Side-chain substitutions in a minibinder against an ArsR family regulator

The surface covered by the binder comprised a helical face and the adjoining strands and loops of an ArsR family transcription regulator from Lactobacillaceae. All structures and outcomes below came from computational prediction, and none was confirmed by experiment.

Target sequence: MENEMDHEMIVKRLAELMPPTDELSRITAIFKALGDPTRARIIYALAVSKLSVGELATGLALTQSNVSHQLTVLKQLKLVVGTRNGRNVHYQLADKHIISIFQQVAAHAEEADN

Starting 79-residue minibinder: DEEDEDELELDFEQLHDNLVPQMDPESARALRRAHEAFLPRLRQARRDGDLELLEEIADAGFRAYGAVEEEIARRKAAQ

Folding the sequences together gives this model.
């Protein structure tokens, strides 16, 4: 009886704490996008300054089409925003805490080695 | 956001405008024709609000322009 009630309370508590399915899908999509090395390099570059596609392509030694493609993915997930100036668009991180995700993972990896 | 979709079209215009001057005239004309056929499909998917189709069209466009960009780079490296 006590074990049955304990399990029922655990199940109910898990149901209350679990994010809605659509929110969890958005969260996992963000982590999937951040797991790509090219997109990670773009995020690090944008943490330093606003940059255009041309500046990112030159600075990271990538084609403009590749950079534009990756920025489209990041923009769709609201990780970056573009500001239009004539025919040029300059990109920046939507939230400066985005770089903190990488910093926390790096800190965790260091702790696990110790 | 409608402003974000305008930025996508600008990205493709910039890719096109950057590549055409680096090509022989026949190849430049072919790229122009492909570009002019491509943009209406992108715009239509945007107007329809069909985000999955829009992503598929944009992905195909980036791969196609990327292949051209890489070919030009290969030719320059061989000079």
């Amino acid at each position: 009886m006590e074990n049955e009630m304990d399990h029922e309370m655990i199940v109910k508590r898990l149901a209350e704490l679990m994010p809605p399915t659509d929110e969890l899908s958005r969260i996992t999509a963000i982590f999937k996008a951040l797991g790509d090395p090219t997109r990670a390099r773009i995020i690090y570059a944008l943490a330093v300054s606003k940059l255009s596609v041309g500046e990112l392509a030159t600075g990271l030694a990538l084609t403009q089409s590749n950079v534009s493609h990756q920025l489209t993915v990041l923009k769709q997930l609201k990780l970056v925003v573009g500001t239009r100036n004539g025919r040029n668009v300059h990109y920046q991180l939507a939230d400066k805490h985005i770089i903190s995700i990488f910093q926390q993972v790096a800190a965790h990896a260091e702790e696990a080695d110790n | 956001d409608e402003e974000d979709e305008d930025e996508l079209e600008l990205d493709f215009e910039q890719l096109h405008d950057n590549l055409v001057p680096q090509m022989d005239p026949e190849s430049a004309r072919a790229l122009r024709r492909a570009h002019e056929a491509f943009l209406p499909r992108l715009r239509q998917a945007r107007r329809d609000g069909d985000l999955e189709l829009l992503e598929e069209i944009a992905d195909a466009g980036f791969r196609a322009y990327g292949a051209v960009e890489e070919e030009i780079a290969r030719r320059k490296a061989a000079q």

Initially, the binder's first helix reached from target Gln64 and Ser65 to the basic residues Lys75, Arg84 and Arg87, while its third helix lay along target Thr63 to His69. Each design was made from, and compared with, the best so far, termed the reference.

(1) With glutamate in place of binder Arg33, the prediction for binding was flat. Neither residue, on the second helix, kept a steady contact with the target, which probably explained why charge reversal was tolerated. A hydrogen bond appeared between binder Gln14 and target Asn88, but the starting design remained the reference.

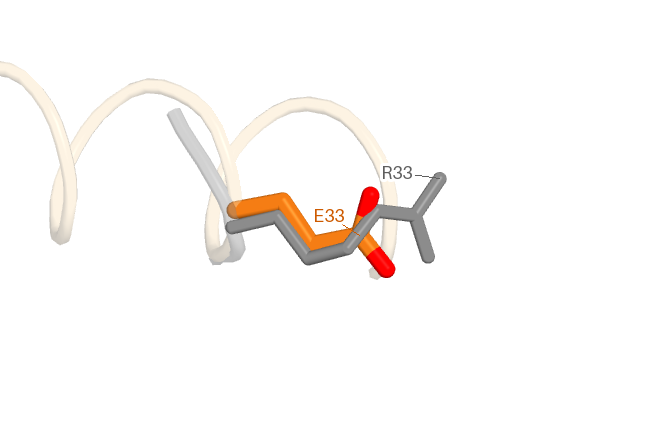
Glutamate (orange) in place of binder Arg33 (gray), with no target residue (blue in other close-ups) near enough to be drawn. Each close-up shows one of several predicted models, with close polar atoms joined by dashes; the text counts only contacts that most of the models share.

(2) A design with aspartate in place of both Glu7 and Leu15 was predicted to fall far below the reference. In the first helix, Glu7 had formed a salt bridge with target Lys75 and rested against Gly82 and Val89, while Leu15 had covered target Gln64 and Ser65. The variant could not be placed reliably, so shortening the acid, charging a packing site, or both could have been responsible.

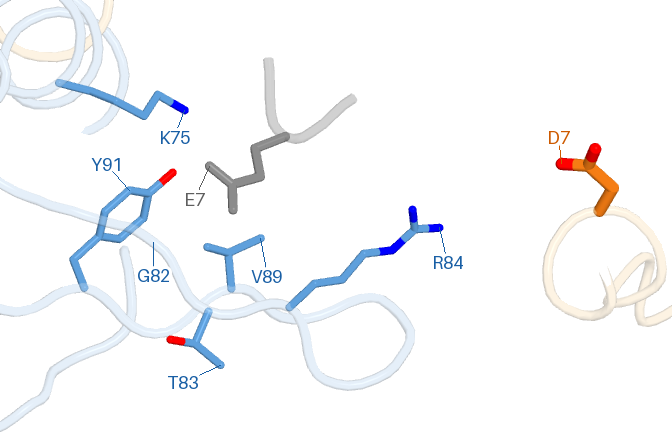
Aspartate in place of binder Glu7, overlaid on the earlier pose near target Lys75, Gly82 and Val89.

(3) Predicted affinity with aspartate in place of binder Gly66 turned out higher. The glycine, in the third helix, had only grazed target Ser65, whereas aspartate hydrogen-bonded to target Thr63, whose hydroxyl plausibly suited a short carboxylate. Binder Phe62 also gained packing against target Thr72, although binder Glu7 and Asp11 lost packing contacts. This design became the reference.

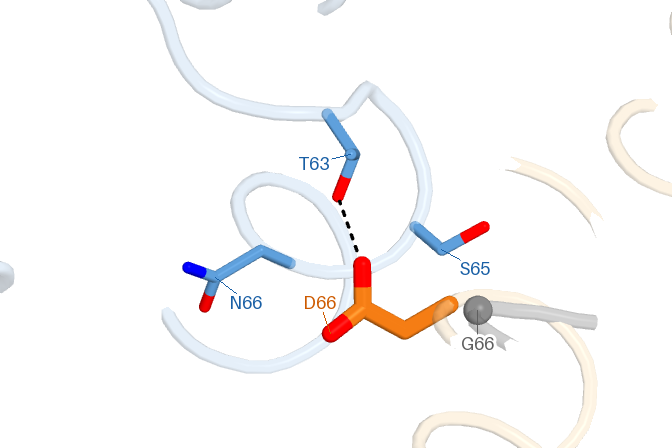
Aspartate in place of binder Gly66, beside target Thr63, Ser65 and Asn66.

(4) Serine in place of binder Asp17 weakened predicted binding. The first-helix aspartate had formed a salt bridge with Arg87 in a target loop, and the shorter, neutral serine found no lasting partner, suggesting that the charge pair mattered.

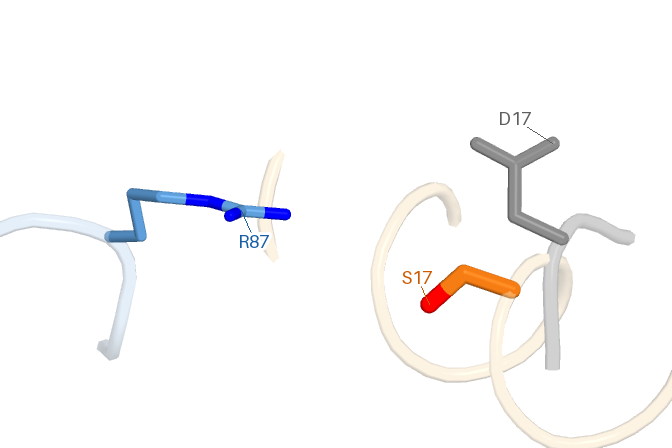
Serine in place of binder Asp17, with target Arg87.

(5) For tryptophan in place of binder Asp11, computed binding was sharply down. In the current reference, this first-helix aspartate formed a salt bridge with target Lys75. The large indole may have crowded the site, but no dependable binding arrangement emerged to confirm this.

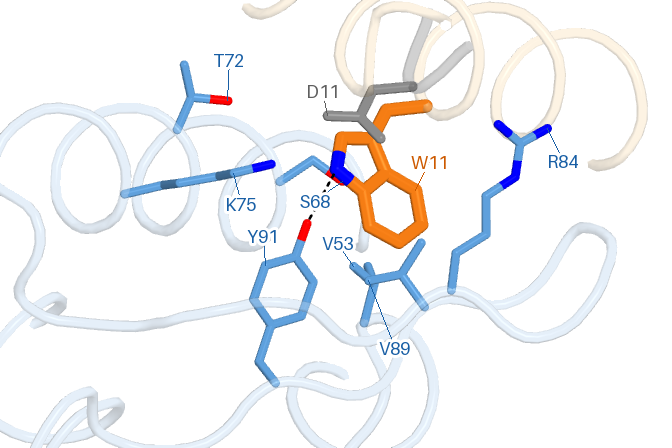
Tryptophan in place of binder Asp11, with target Val53, Ser68, Thr72, Lys75 and Tyr91.

(6) The design with isoleucine in place of Leu10 and asparagine in place of Asp17 underperformed the reference in the prediction. Isoleucine preserved packing against target Arg84 and added Val89, but asparagine lost the salt bridge to target Arg87. The binder also shifted, breaking the hydrogen bond from its Asp59 to target His69. The result agreed with a need for charge at position 17, although neither substitution was isolated.

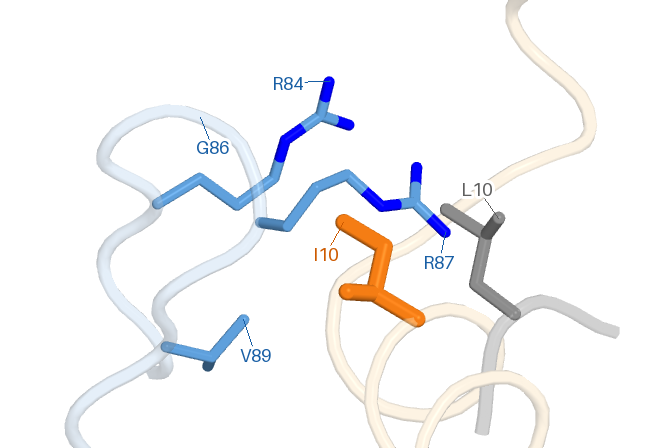
Isoleucine in place of binder Leu10, near target Arg84, Arg87 and Val89.

(7) Modelled affinity with leucine in place of binder Phe62 came out lower. The third-helix ring had lain across target Ser68, His69 and Thr72; leucine instead met Asn66 and His69, with a backbone hydrogen bond to the latter. The binder moved, and its Asp17 salt bridge and Asp59 hydrogen bond were lost. The flat ring may therefore have helped to position both helices.

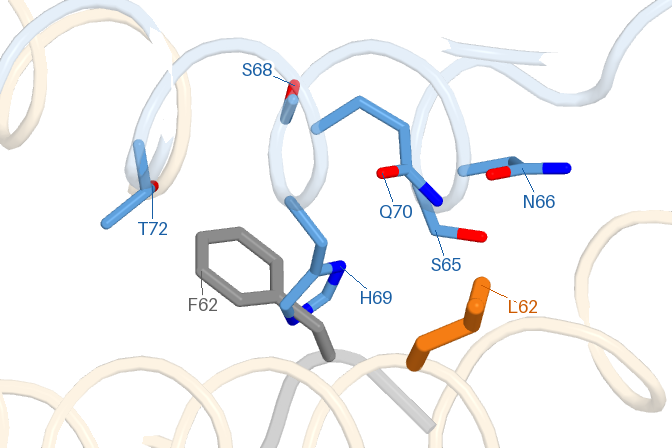
Leucine in place of binder Phe62, with target Asn66, Ser68, His69 and Thr72.

(8) Histidine in place of binder Leu15 greatly weakened computed binding. Leucine had packed against target Gln64 and Ser65, and the variant had no trustworthy placement. Together with the second design, this suggested that the site preferred a nonpolar side chain despite its polar neighbours, perhaps because a polar group would shed water without finding a partner.

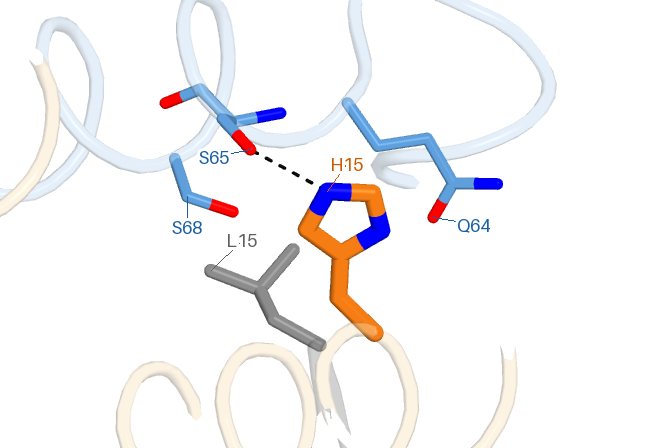
Histidine in place of binder Leu15, near target Gln64, Ser65 and Ser68.

(9) With aspartate in place of binder Asn18 and tryptophan in place of Phe62, predicted binding was down. Position 18 lost a marginal contact with target Gln64. Tryptophan retained target Ser68 and His69 but exchanged Thr72 for Ser65, and the binder again shifted and lost its Asp59 hydrogen bond. This resembled the effect of leucine at position 62, though Asp18 may have contributed.

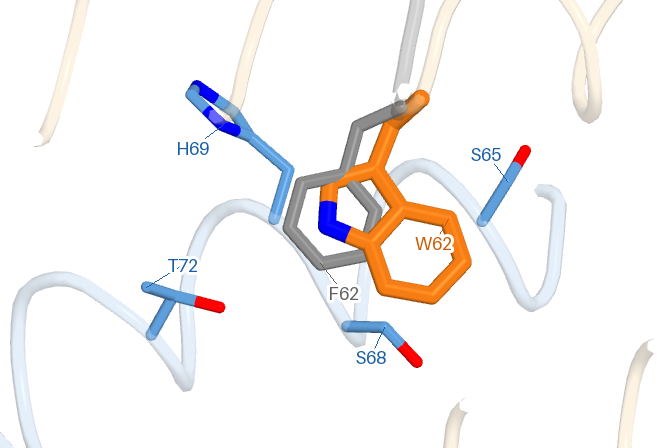
Tryptophan in place of binder Phe62, with target Ser65, Ser68, His69 and Thr72.

(10) A design carrying phenylalanine in place of His16 and asparagine in place of Asp59 was predicted to trail the reference. Position 16 made no persistent target contact in either form, and Asn59 kept both the hydrogen bond and the packing with target His69. The contacts thus left the decline unexplained.

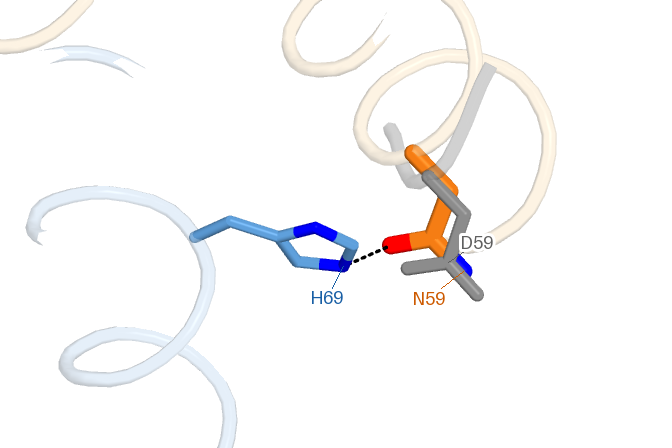
Asparagine in place of binder Asp59, beside target His69.

(11) Expected affinity with serine in place of binder Asp66 proved much lower. Aspartate had hydrogen-bonded to target Thr63, and the serine variant could not be positioned with confidence. Losing that bond seemed an incomplete explanation, since the original glycine had supported a defined interface without it.

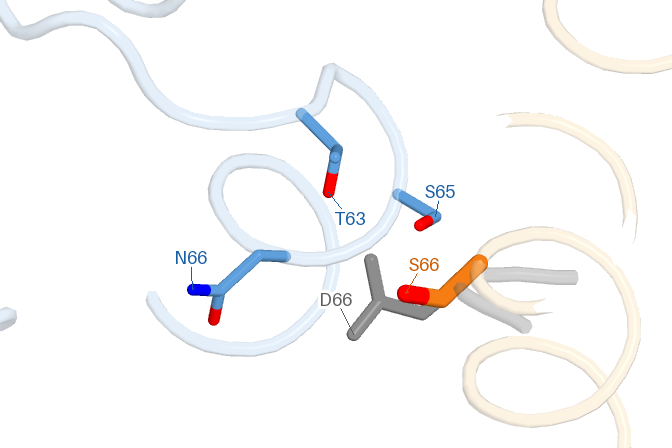
Serine in place of binder Asp66, with target Thr63, Ser65 and Asn66.

(12) Leucine in place of binder Asp11, together with phenylalanine in place of Glu55, strengthened predicted binding. Leucine gave up the salt bridge to target Lys75 and lightly brushed Val53, Ser68, Thr72 and Tyr91. On the third helix, Phe55 packed against target Thr72 and Gln76, where glutamate had scarcely reached Gln76. Binder Glu7 also gained a hydrogen bond and packing with target Tyr91. Nonpolar cover around target Thr72 may have helped, but neither substitution could be credited alone. Both entered the reference.

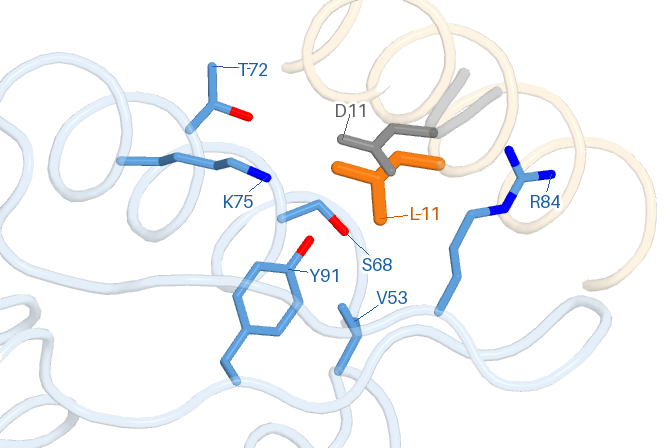
Leucine in place of binder Asp11, among target Val53, Ser68, Thr72, Lys75 and Tyr91.

(13) For histidine in place of binder Arg63, modelled binding stayed about level. Both side chains, on the third helix, only skimmed target His69, consistent with a peripheral role. The reference retained arginine.

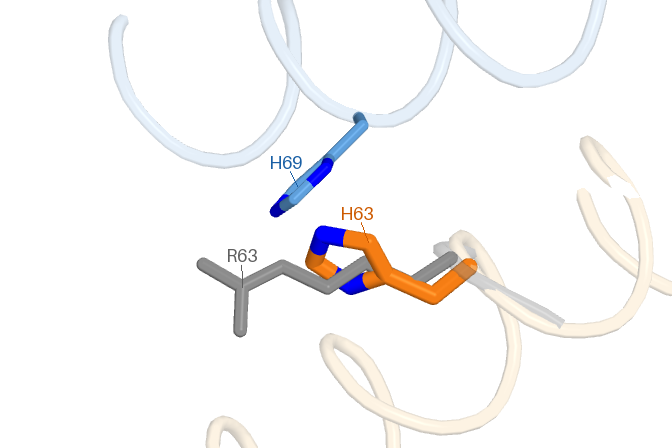
Histidine in place of binder Arg63, near target His69.

(14) The design with histidine in place of Phe55 roughly matched the reference in the prediction. Histidine lost the packing against target Thr72 but kept that with Gln76 and added a hydrogen bond to it, while binder Tyr65 gained a backbone hydrogen bond to target Ser65. Polar bonding may have offset the lost packing. Phenylalanine was retained.

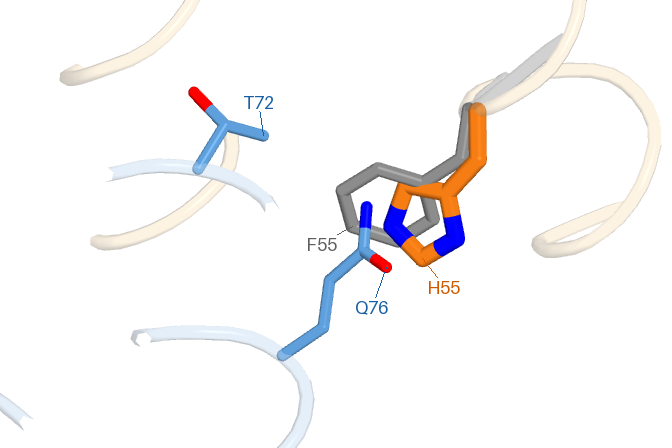
Histidine in place of binder Phe55, with target Thr72 and Gln76.

(15) Computed affinity with alanine in place of binder Leu8 and asparagine in place of Glu69 turned out far lower. Leu8 had hardly touched target Thr72, whereas Glu69, on the third helix, had packed against target Thr63 and Gln64 and hydrogen-bonded to the backbone of Gln64 and Ser65 and to the Ser65 side chain. Disruption of this network by a shorter, neutral residue seemed the likelier cause, but the substitutions were not separated and the modelled complex was unreliable.

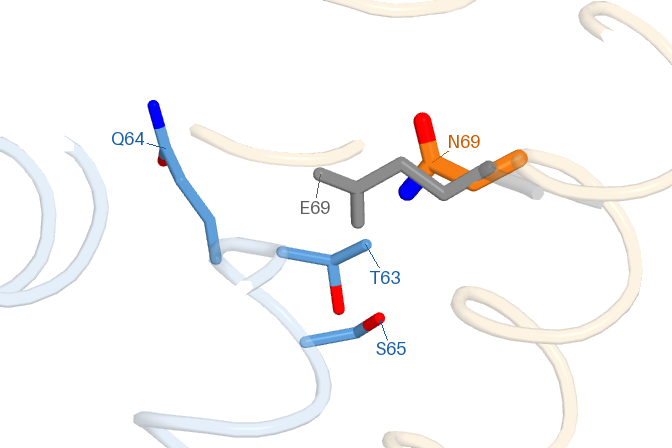
Asparagine in place of binder Glu69, with target Thr63, Gln64 and Ser65.

(16) Asparagine in place of binder Gln14 strengthened modelled binding. The first-helix glutamine had hydrogen-bonded to the backbone of target Arg87; asparagine kept that bond and also engaged the arginine side chain, suggesting that the shorter amide fitted this loop better. Binder Tyr65 gained a backbone hydrogen bond to target Ser65 as well. The substitution was carried forward.

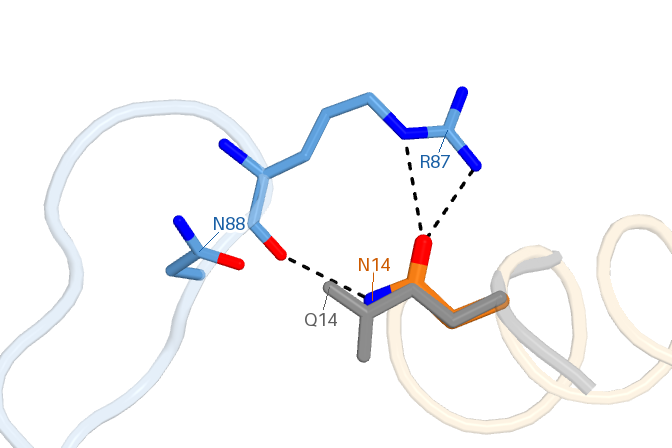
Asparagine in place of binder Gln14, beside target Arg87 and Asn88.

The best design overall combined Leu11, Asn14, Phe55 and Asp66. Its interface was modelled with confidence, and it was predicted to bind far better than the starting design.

Final sequence: DEEDEDELELLFENLHDNLVPQMDPESARALRRAHEAFLPRLRQARRDGDLELLFEIADAGFRAYDAVEEEIARRKAAQ

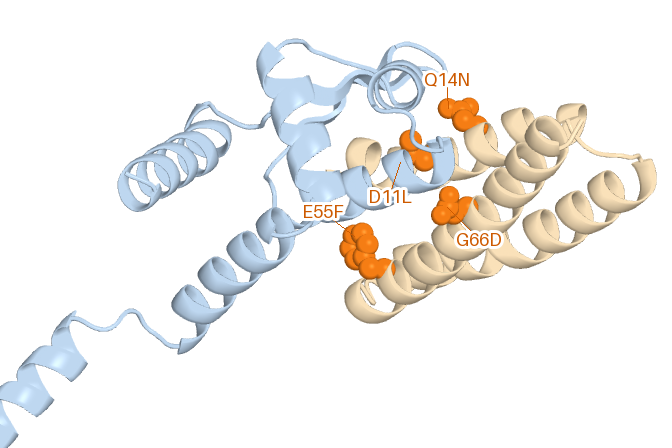
The final complex, with the target pale blue, the binder pale orange and the side chains that differ from the start as orange spheres.

Taken together, the predictions favored a binder whose first helix met the target's basic patch with acidic and amide groups: Asp17 and Asn14 at target Arg87 and, less certainly, Glu7 at target Lys75 and Tyr91. On the third helix they favored Asp66 and probably Glu69 against target Thr63 to Ser65, with Asp59 retained at target His69. Packing was best served by leucine at binder position 15 and phenylalanine at 62, supplemented by leucine at 11 paired with a ring at 55, either phenylalanine or histidine. Binder positions 33 and 63 tolerated the substitutions tried. The predictions argued against neutral residues at 17, polar residues at 15, tryptophan at 11, serine at 66, and leucine or possibly tryptophan at 62.